The target was an oxidoreductase of the short-chain dehydrogenase/reductase (SDR) family from Pseudomonadota. Its site consisted of several loops and neighbouring helices, with a mixture of aromatic, aliphatic and polar residues.

Target sequence: MKTVLITGSSSGFGKATAQLFLANGWNVIATMRQPQDGLFAASSNNLRVAALDVTDARSIRMAVSEAVNAFDGVDVLVNNAGFGAFLPLETTSDELTRRLFETNTLGTIAMVHAIVPHMRQRGSGTIVNVTSSVVFNPSPLVSVYTATKTAVEGFSEALHYELAPFGIHVKLVEPGYGPDTKFRTSMMAFNDANSFPAPYQPLLDARMSNLPEATTSLEDVANAVFRAANDTGATLRYPAGPDSVASAKMRAGLSEDDFLASKRGAYAVPRQ

Starting design, a helical minibinder of 65 residues: MSDDDDSEEALAAYSLLATYLFYFLMFGDSKAAKEIRELLKKYPNNKRFKKVRKSVEEILKNSKD

Predicted complex (target, then binder):
């Protein structure tokens, strides 16, 4: 029976992913910063819920040690913990920038760093890093978030080659715009009356005029993670959801200059 | 009613609407959805809110589950 360790499992994509693996007969170690009773309706001998803060080295060591011993090893690591921010770079504080990188980028790296010795000793394993379609379809007002996810993409591709000789597969799942997940209240508290200075108002209006038509479901992401976790082939990237798939295809089908021109046109505002 | 669509308060509220909508679209946050609905109710006659209301309500409706 295979075992998956999932970060950021208290809600959203991570919770849906944990539920799908359980439904498919996997052992699941579902982790989150603050474990809560009743998050998963079914009690099961195949489920462990554990605390994990991906920004805390001691928390990582404890959670990985527990995961490795709970079900006789870990076959799959899913790095899903993360959060976003929506505001101009100019008003993104140093604190917010560091927190975004600490969780989304450094937390992912630290989790992979902690699990690789175990997987290499076994001669098998799969690491699935959940990123975002923003890495191939950037938009204004999410620059730091995009940077953190893009860093994971480069890190993952390098490791994809590096770890293959050890029977370790590295995969990327790239969700589009997600429905119906919980967002951390503290992250929304970083925005205030000064987050969007007056010169940014036209750009905000343009962004609001380009709202997405298609959305990524929780099931789309969970299925993409499950598929990536079970794929021992050479595929690296798994766009998740119809909007992500369409955006990836469009990006691949255009020259860089044509893609950039299209995006500039979509967000054209008068020179300030 | 909303004869000062560009007041400091109205612009801040619109920025907050956009922020909550981003978090809803990217992460499906149900708390963000509640805040969006409250802002739409508070500014029924604001020019910017009126322009985006139909699109925003459709997004919330399709993702209500």
């Amino acid at each position: 029976m295979k075992t998956v360790l999932i970060t950021g499992s208290s809600s959203g994509f991570g919770k849906a992913t944990a539920q799908l693996f359980l439904a498919n007969g996997w052992n699941v170690i579902a982790t989150m910063r603050q474990p809560q009773d009743g998050l998963f309706a079914a009690s099961s001998n195949n489920l462990r819920v554990a605390a994990l803060d991906v920004t805390d080295a001691r928390s990582i060591r404890m959670a990985v040690s527990e995961a490795v011993n709970a079900f006789d090893g870990v076959d799959v690591l899913v790095n899903n913990a993360g959060f976003g921010a929506f505001l101009p770079l100019e008003t993104t504080s140093d604190e917010l920038t560091r927190r975004l990188f600490e969780t989304n980028t450094l937390g992912t790296i630290a989790m992979v760093h902690a699990i690789v010795p175990h997987m290499r000793q076994r001669g098998s394993g799969t690491i699935v890093n959940v990123t975002s379609s923003v890495v191939f379809n950037p938009s204004p007002l999410v620059s730091v978030y995009t940077a953190t996810k893009t860093a994971v993409e480069g890190f993952s591709e390098a490791l994809h080659y590096e770890l293959a000789p050890f029977g370790i597969h590295v995969k990327l799942v790239e969700p589009g715009y997600g429905p119906d997940t919980k967002f951390r209240t503290s992250m929304m508290a970083f925005n205030d009356a000064n987050s969007f200075p007056a010169p940014y108002q036209p750009l905000l209006d343009a962004r609001m005029s380009n709202l997405p038509e298609a959305t990524t479901s929780l099931e789309d992401v969970a299925n993409a993670v499950f598929r990536a976790a079970n794929d021992t082939g050479a595929t690296l990237r798994y766009p998740a959801g119809p909007d992500s798939v369409a955006s990836a295809k469009m990006r691949a089908g255009l020259s860089e200059d044509d893609f950039l021109a299209s995006k500039r046109g979509a967000y054209a505002v008068p020179r300030q | 009613m909303s004869d000062d669509d560009d007041s400091e308060e109205a612009l801040a509220a619109y920025s907050l609407l956009a922020t909550y909508l981003f978090y809803f679209l990217m992460f499906g946050d149900s708390k963000a959805a509640k805040e969006i609905r409250e802002l739409l109710k508070k500014y029924p006659n604001n020019k910017r809110f009126k322009k985006v209301r139909k699109s925003v309500e459709e997004i919330l409706k399709n993702s209500k589950d």

All structures and outcomes described here were predicted by computation, and none was checked by experiment. Each round modified the best design so far, called the reference.

## Round 1: M26S

M26S shortened a methionine in the binder's helix 1, whose contacts were unknown because the starting design had no reliable placement on the target. The variant ranked worse and was dropped. It could not be placed either, so contacts offered no explanation.

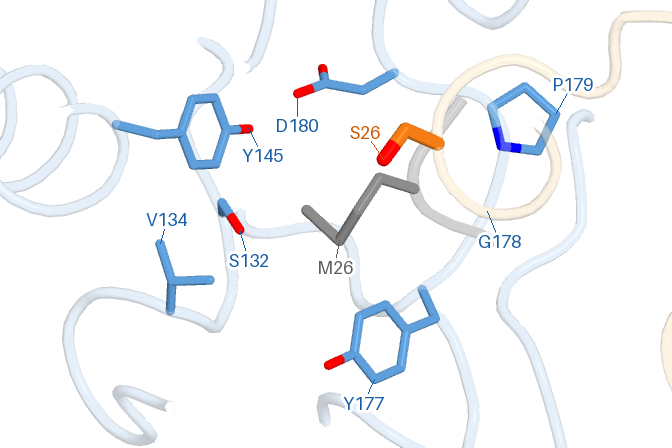
M26S near target Y145 and Y177, with the old side chain gray, the new one orange and target residues blue. These views use one predicted model apiece and draw its polar contacts as dashes; only those that persist from model to model count as bonds in the text.

## Round 2: L25I+G28I+R48Q

L25I+G28I+R48Q altered helix 1, the following loop and helix 3, again at positions without known partners. The combination was predicted to impair binding, and the starting design remained the reference. The pose was still uncertain, and no single substitution could be blamed.

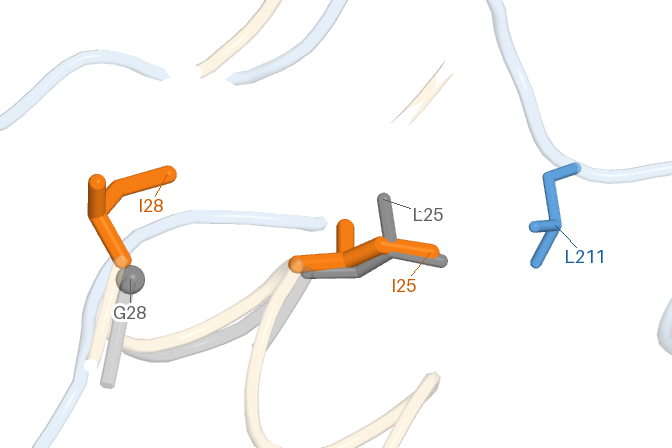
L25I and G28I near target L211, with the old binder laid onto the new pose.

## Round 3: Y14E+K64E

Y14E+K64E put glutamates in helix 1 and the C-terminal tail, replacing residues whose contacts were undefined. Predicted affinity fell, and neither was kept. With no dependable pose, the loss of an aromatic ring could not be separated from the added negative charge.

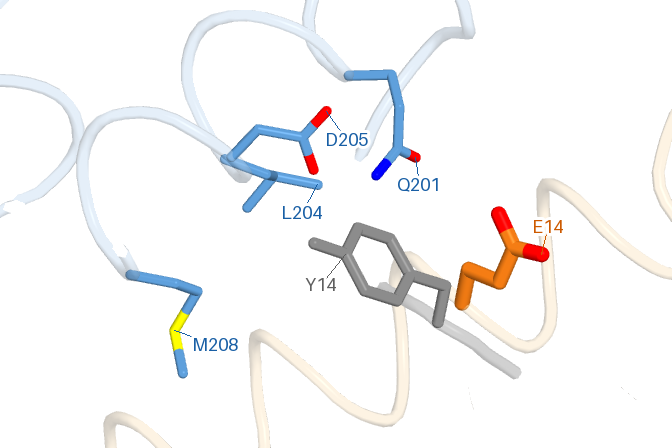
Y14E with target Q201, L204, D205 and M208.

## Round 4: V56F+K64H

V56F+K64H enlarged a valine in helix 3 and replaced the tail lysine, neither of which had assignable contacts. This variant ranked better and became the reference. The binder now had a defined pose, although neither F56 nor H64 touched the target consistently. The benefit may have been indirect, perhaps through packing between the binder's helices, and could not be assigned to either substitution.

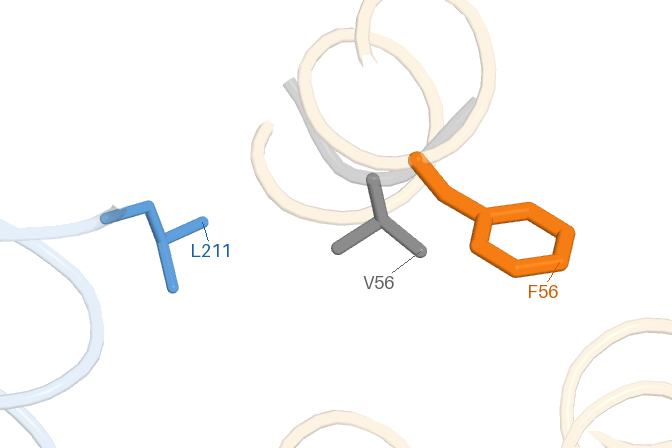
V56F with target L211.

## Round 5: L25V+D29Y+K31L

L25V+D29Y+K31L spanned the turn between helices 1 and 2. Binder L25 had rested on target Y177 and shared a backbone hydrogen bond with G178. Binder D29 had hydrogen-bonded to target S186 and the M187 backbone, while K31 lay against S186 and M188.

The variant ranked far worse and was discarded. Its placement became uncertain. Losing the compact hydrogen-bond acceptor at position 29 was one plausible cause, and valine's poorer fit to helices another.

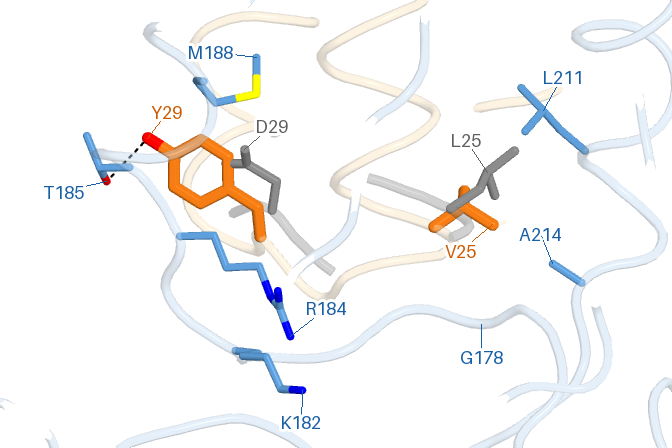
D29Y and L25V with target G178, K182, M188 and L211.

## Round 6: A18Y

A18Y replaced a helix 1 alanine that nestled against target L204 and M208. Predicted affinity fell sharply, so the alanine stayed. No reliable pose remained, suggesting that the helix approached the target too closely here to accommodate a ring.

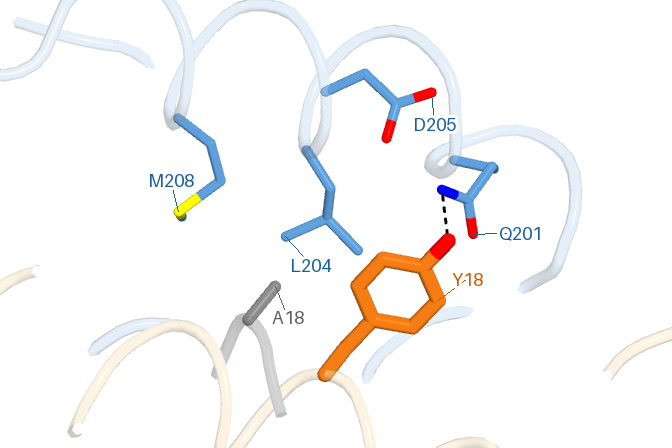
A18Y with target Q201, L204, D205 and M208.

## Round 7: A18G+K31E

A18G+K31E removed the methyl group facing target L204 and M208 and reversed a charge beside target S186 and M188. The pair was predicted to impair binding severely and was not kept. The binder lost its defined placement. Glycine may have cost both hydrophobic contact and helix stability, though this round did not separate it from K31E.

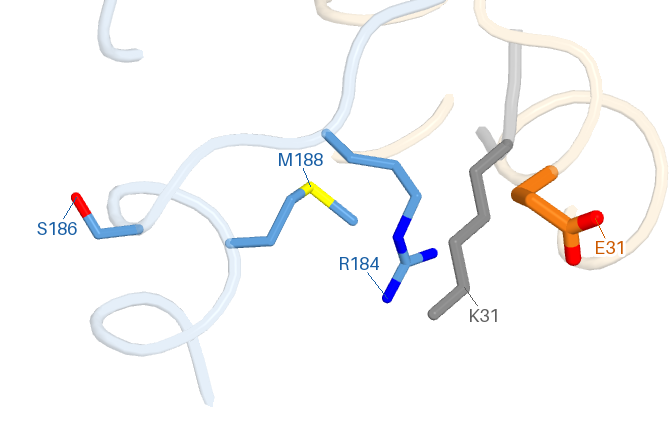
K31E with target R184, S186 and M188.

## Round 8: T19A

T19A trimmed a helix 1 threonine that touched target F86 and N191. Predicted affinity rose, and the variant became the reference.

A19 retained the N191 contact. Nearby, binder A12 reached target A193 and binder L16 met N191 and D192, while K31 lost touch with target M188. Alanine is smaller than threonine and more favorable in a helix, which probably let this stretch settle closer to the target loop.

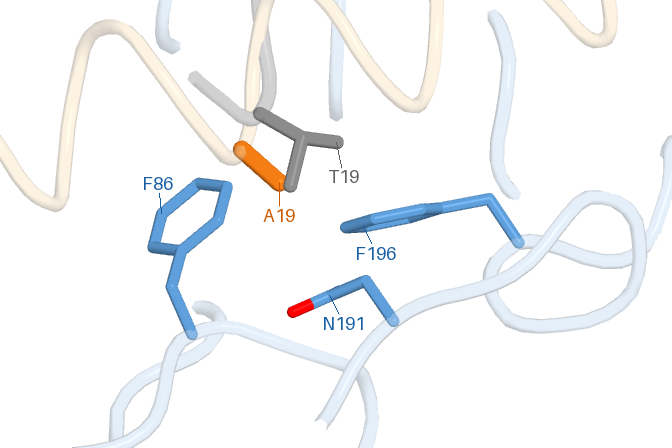
T19A with target F86, N191 and F196.

## Round 9: G28Y+E35Y

G28Y+E35Y replaced the loop glycine, whose backbone hydrogen-bonded to that of target G178, and a helix 2 glutamate lying on target M188. The design ranked far worse, leaving the reference unchanged. Its contacts could not be established. The turn may have needed glycine's backbone freedom, but E35Y could also have contributed.

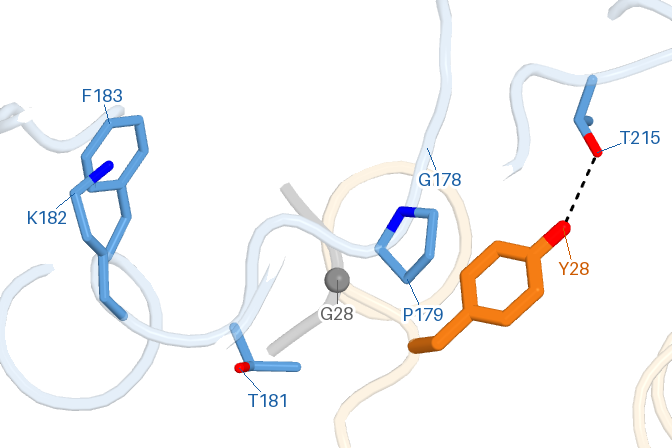
G28Y with target G178, P179, T181 and F183.

## Round 10: F22Y+L25R+M26I

F22Y+L25R+M26I changed a hydrophobic cluster on helix 1. Binder F22 had contacted target F86, Y177, R207, M208 and L211. L25 and M26 also leaned on Y177, and M26 reached target V142.

A large drop in predicted affinity ruled out the combination. No clear pose emerged. A hydroxyl and a charge may have been costly in these largely nonpolar surroundings, or branched isoleucine may have fitted poorly.

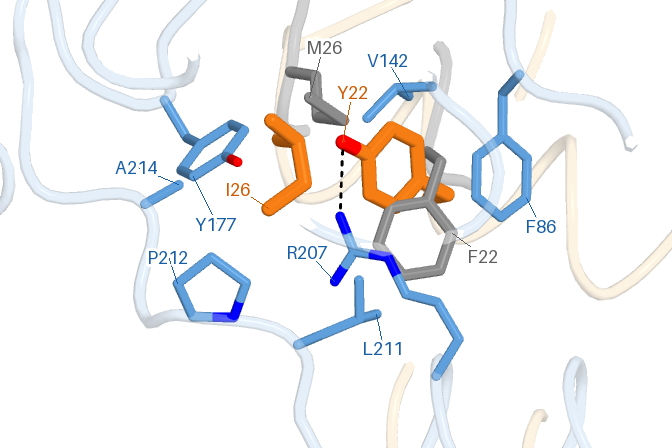
F22Y and M26I with target F86, V142, Y177 and L211.

## Round 11: S15A+L25M+K31A

S15A+L25M+K31A replaced residues touching target F196, Y177 and S186, respectively. Predicted affinity was essentially unchanged, and the reference was retained.

A15 still met F196. M25 preserved the Y177 contact and the backbone bond to G178, and extended to target L211 and P212. A31 only grazed S186 and M188, while binder A12 and Y14 lost target A193 and L204. Gains and losses may have cancelled.

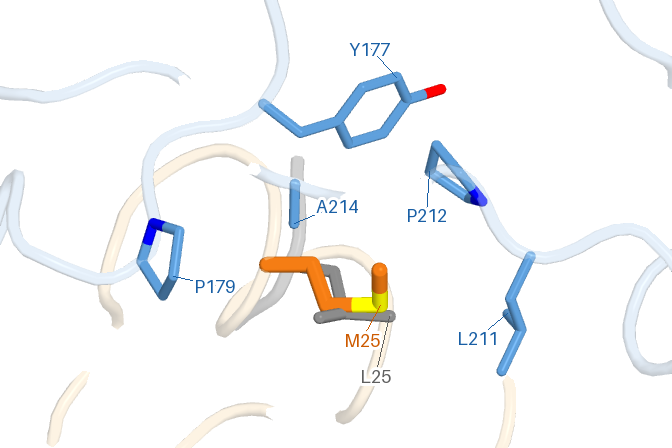
L25M with target Y177, L211 and P212.

## Round 12: A18G+F24Y+H64E

A18G+F24Y+H64E altered the alanine against target L204 and M208, a helix 1 phenylalanine on target P179, and a tail histidine that brushed target D180. The variant ranked far worse and was set aside. It had no trustworthy pose. Both designs containing A18G had now behaved this way, casting suspicion on the glycine without isolating it.

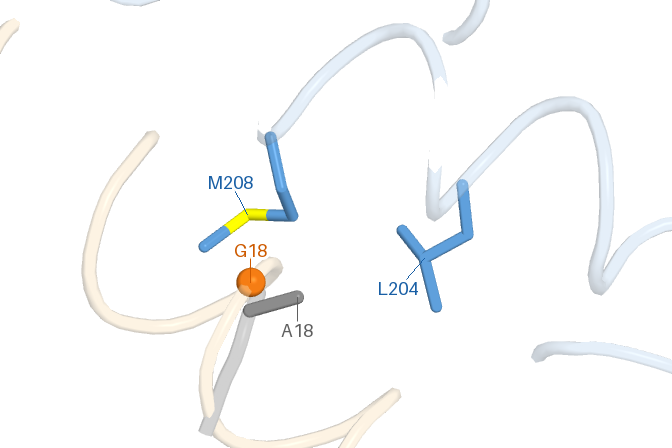
A18G with target L204 and M208, the variant laid onto the earlier design's pose.

## Round 13: G28W

G28W changed only the loop glycine bonded to the backbone of target G178. It was predicted to impair binding greatly, and glycine was retained.

W28 touched target F13, G178, P179, D180, T216 and L218, and hydrogen-bonded to the G178 and P179 backbones. However, binder Y23 lost target N191, and A32 lost M188. The bulky residue probably strained the turn and shifted its neighbours, at a cost the added contacts did not repay.

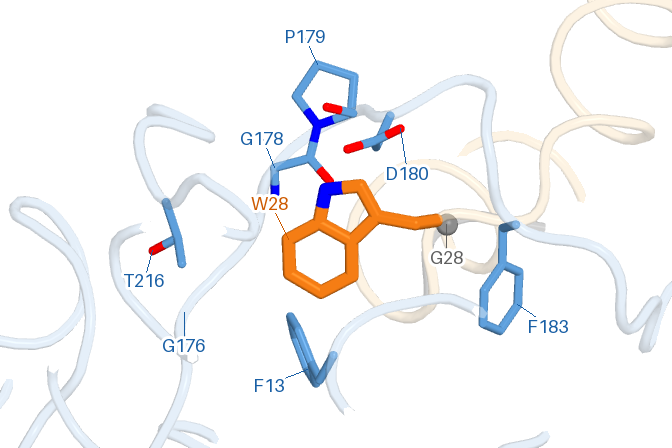
G28W with target F13, G178, P179, D180 and T216.

## Round 14: F22W

F22W enlarged the helix 1 ring that lay among target F86, Y177, R207, M208 and L211. The substitution was predicted to improve binding and was carried forward.

W22 kept F86 but otherwise changed partners, meeting target G84, A85, V142 and Y145. Binder M26 also gained Y145, while A12 lost target A193. The broader indole likely filled this part of the site better than phenylalanine could. Tyrosine had been tried here only alongside other substitutions, so its own effect remained unknown.

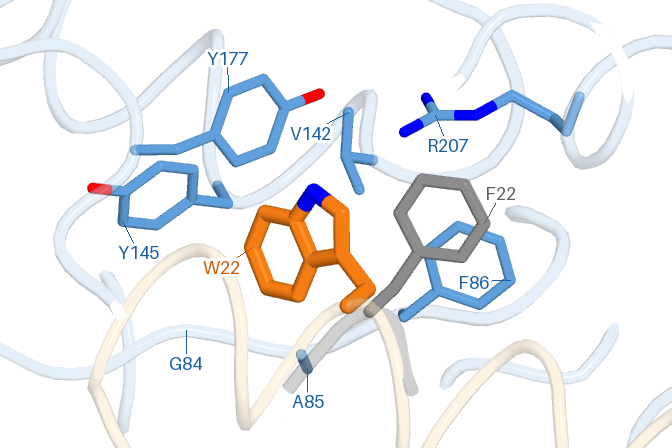
F22W with target G84, A85, F86, V142 and Y145.

## Round 15: L11E+F24Y+K31E

L11E+F24Y+K31E replaced two helix 1 residues and one in helix 2, which touched target Q201, P179 and S186, respectively. The variant ranked better and became the reference.

Each new side chain kept its predecessor's partner. Binder Y14 and S15 gained hydrogen bonds to target D205 and Q201, and A12 regained A193, while A19 lost target N191 and L21 lost M208. A small shift of helix 1 toward better polar pairing could explain the gain, though no substitution could be credited alone. The tolerance of F24Y and K31E here further implicated A18G in rounds 7 and 12.

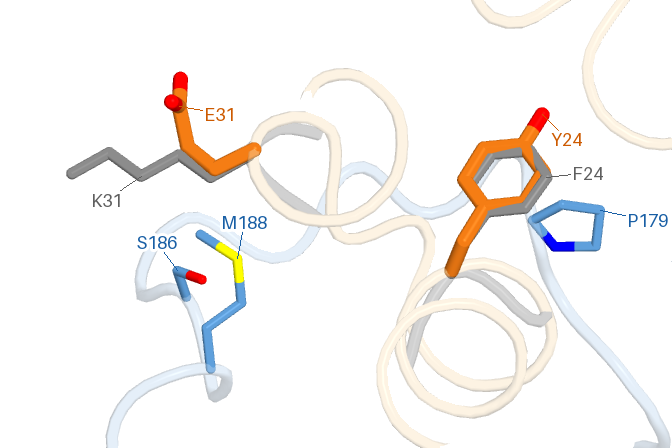
F24Y and K31E with target P179, S186 and M188.

## Round 16: L16R+M26H+R48H

L16R+M26H+R48H involved three separate patches. Binder L16 had contacted target N191 and D192, and M26 had lain against Y145 and Y177. From helix 3, R48 had hydrogen-bonded to target Q201 and formed a salt bridge with D205.

Predicted affinity fell steeply, and the reference stood. The pose was no longer defined. Histidine, shorter than arginine and mostly neutral, probably could not sustain the salt bridge, and the two more polar replacements may have disturbed packing.

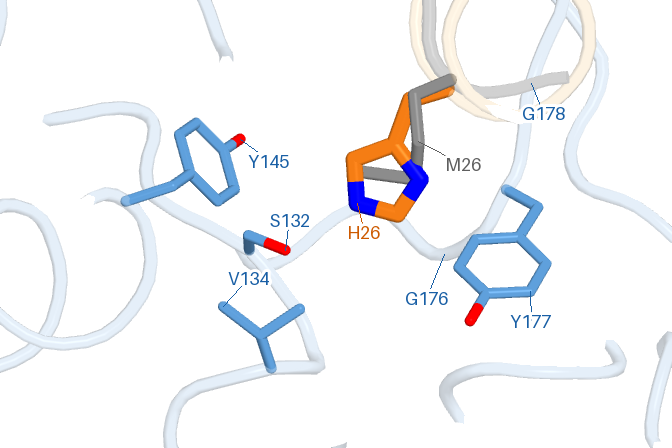
M26H with target V134, Y145 and Y177.

## The final design

The best design came from round 15 and carried L11E+T19A+F22W+F24Y+K31E+V56F+K64H. It ranked far better than the start, and its interface was predicted with confidence.

Final sequence: MSDDDDSEEAEAAYSLLAAYLWYYLMFGDSEAAKEIRELLKKYPNNKRFKKVRKSFEEILKNSHD

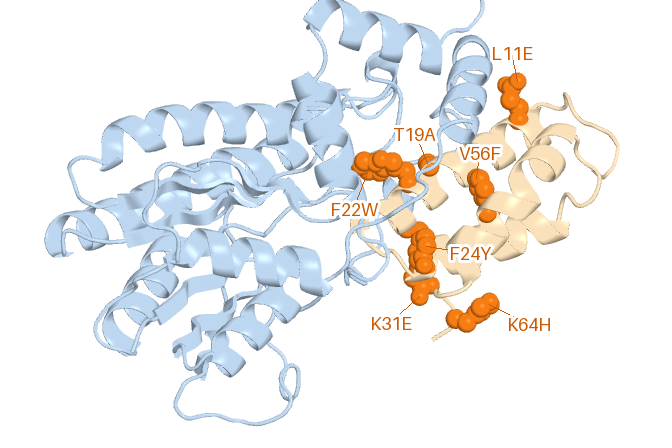
The final complex, with the target pale blue, the binder pale orange and side chains that differ from the start as orange spheres.

The predictions favored an interface carried by aromatic and hydrophobic side chains on helix 1. Binder W22 and Y23 covered target A85 and F86, L25 and M26 lay on Y177, and F27 reached F83, Y145 and F183. Closer to the middle of that helix, alanine was preferred at positions 18 and 19. On helix 3, V52, F56 and I59 covered target M208 and L211 in the final model.

Around this core, the models favored glycine at 28, bonded through its backbone to target G178 and T181, and aspartate at 29 for S186 and M187. Binder Y14, S15 and R48 supplied polar partners for target Q201 and D205. Positions 15 and 31 appeared more tolerant, as did 25 toward methionine.

The predictions argued most directly against bulky rings at 18 or 28 and serine at 26. Evidence from combined substitutions also discouraged glycine at 18, charged or polar residues at 25 and 26, and replacing D29 or R48.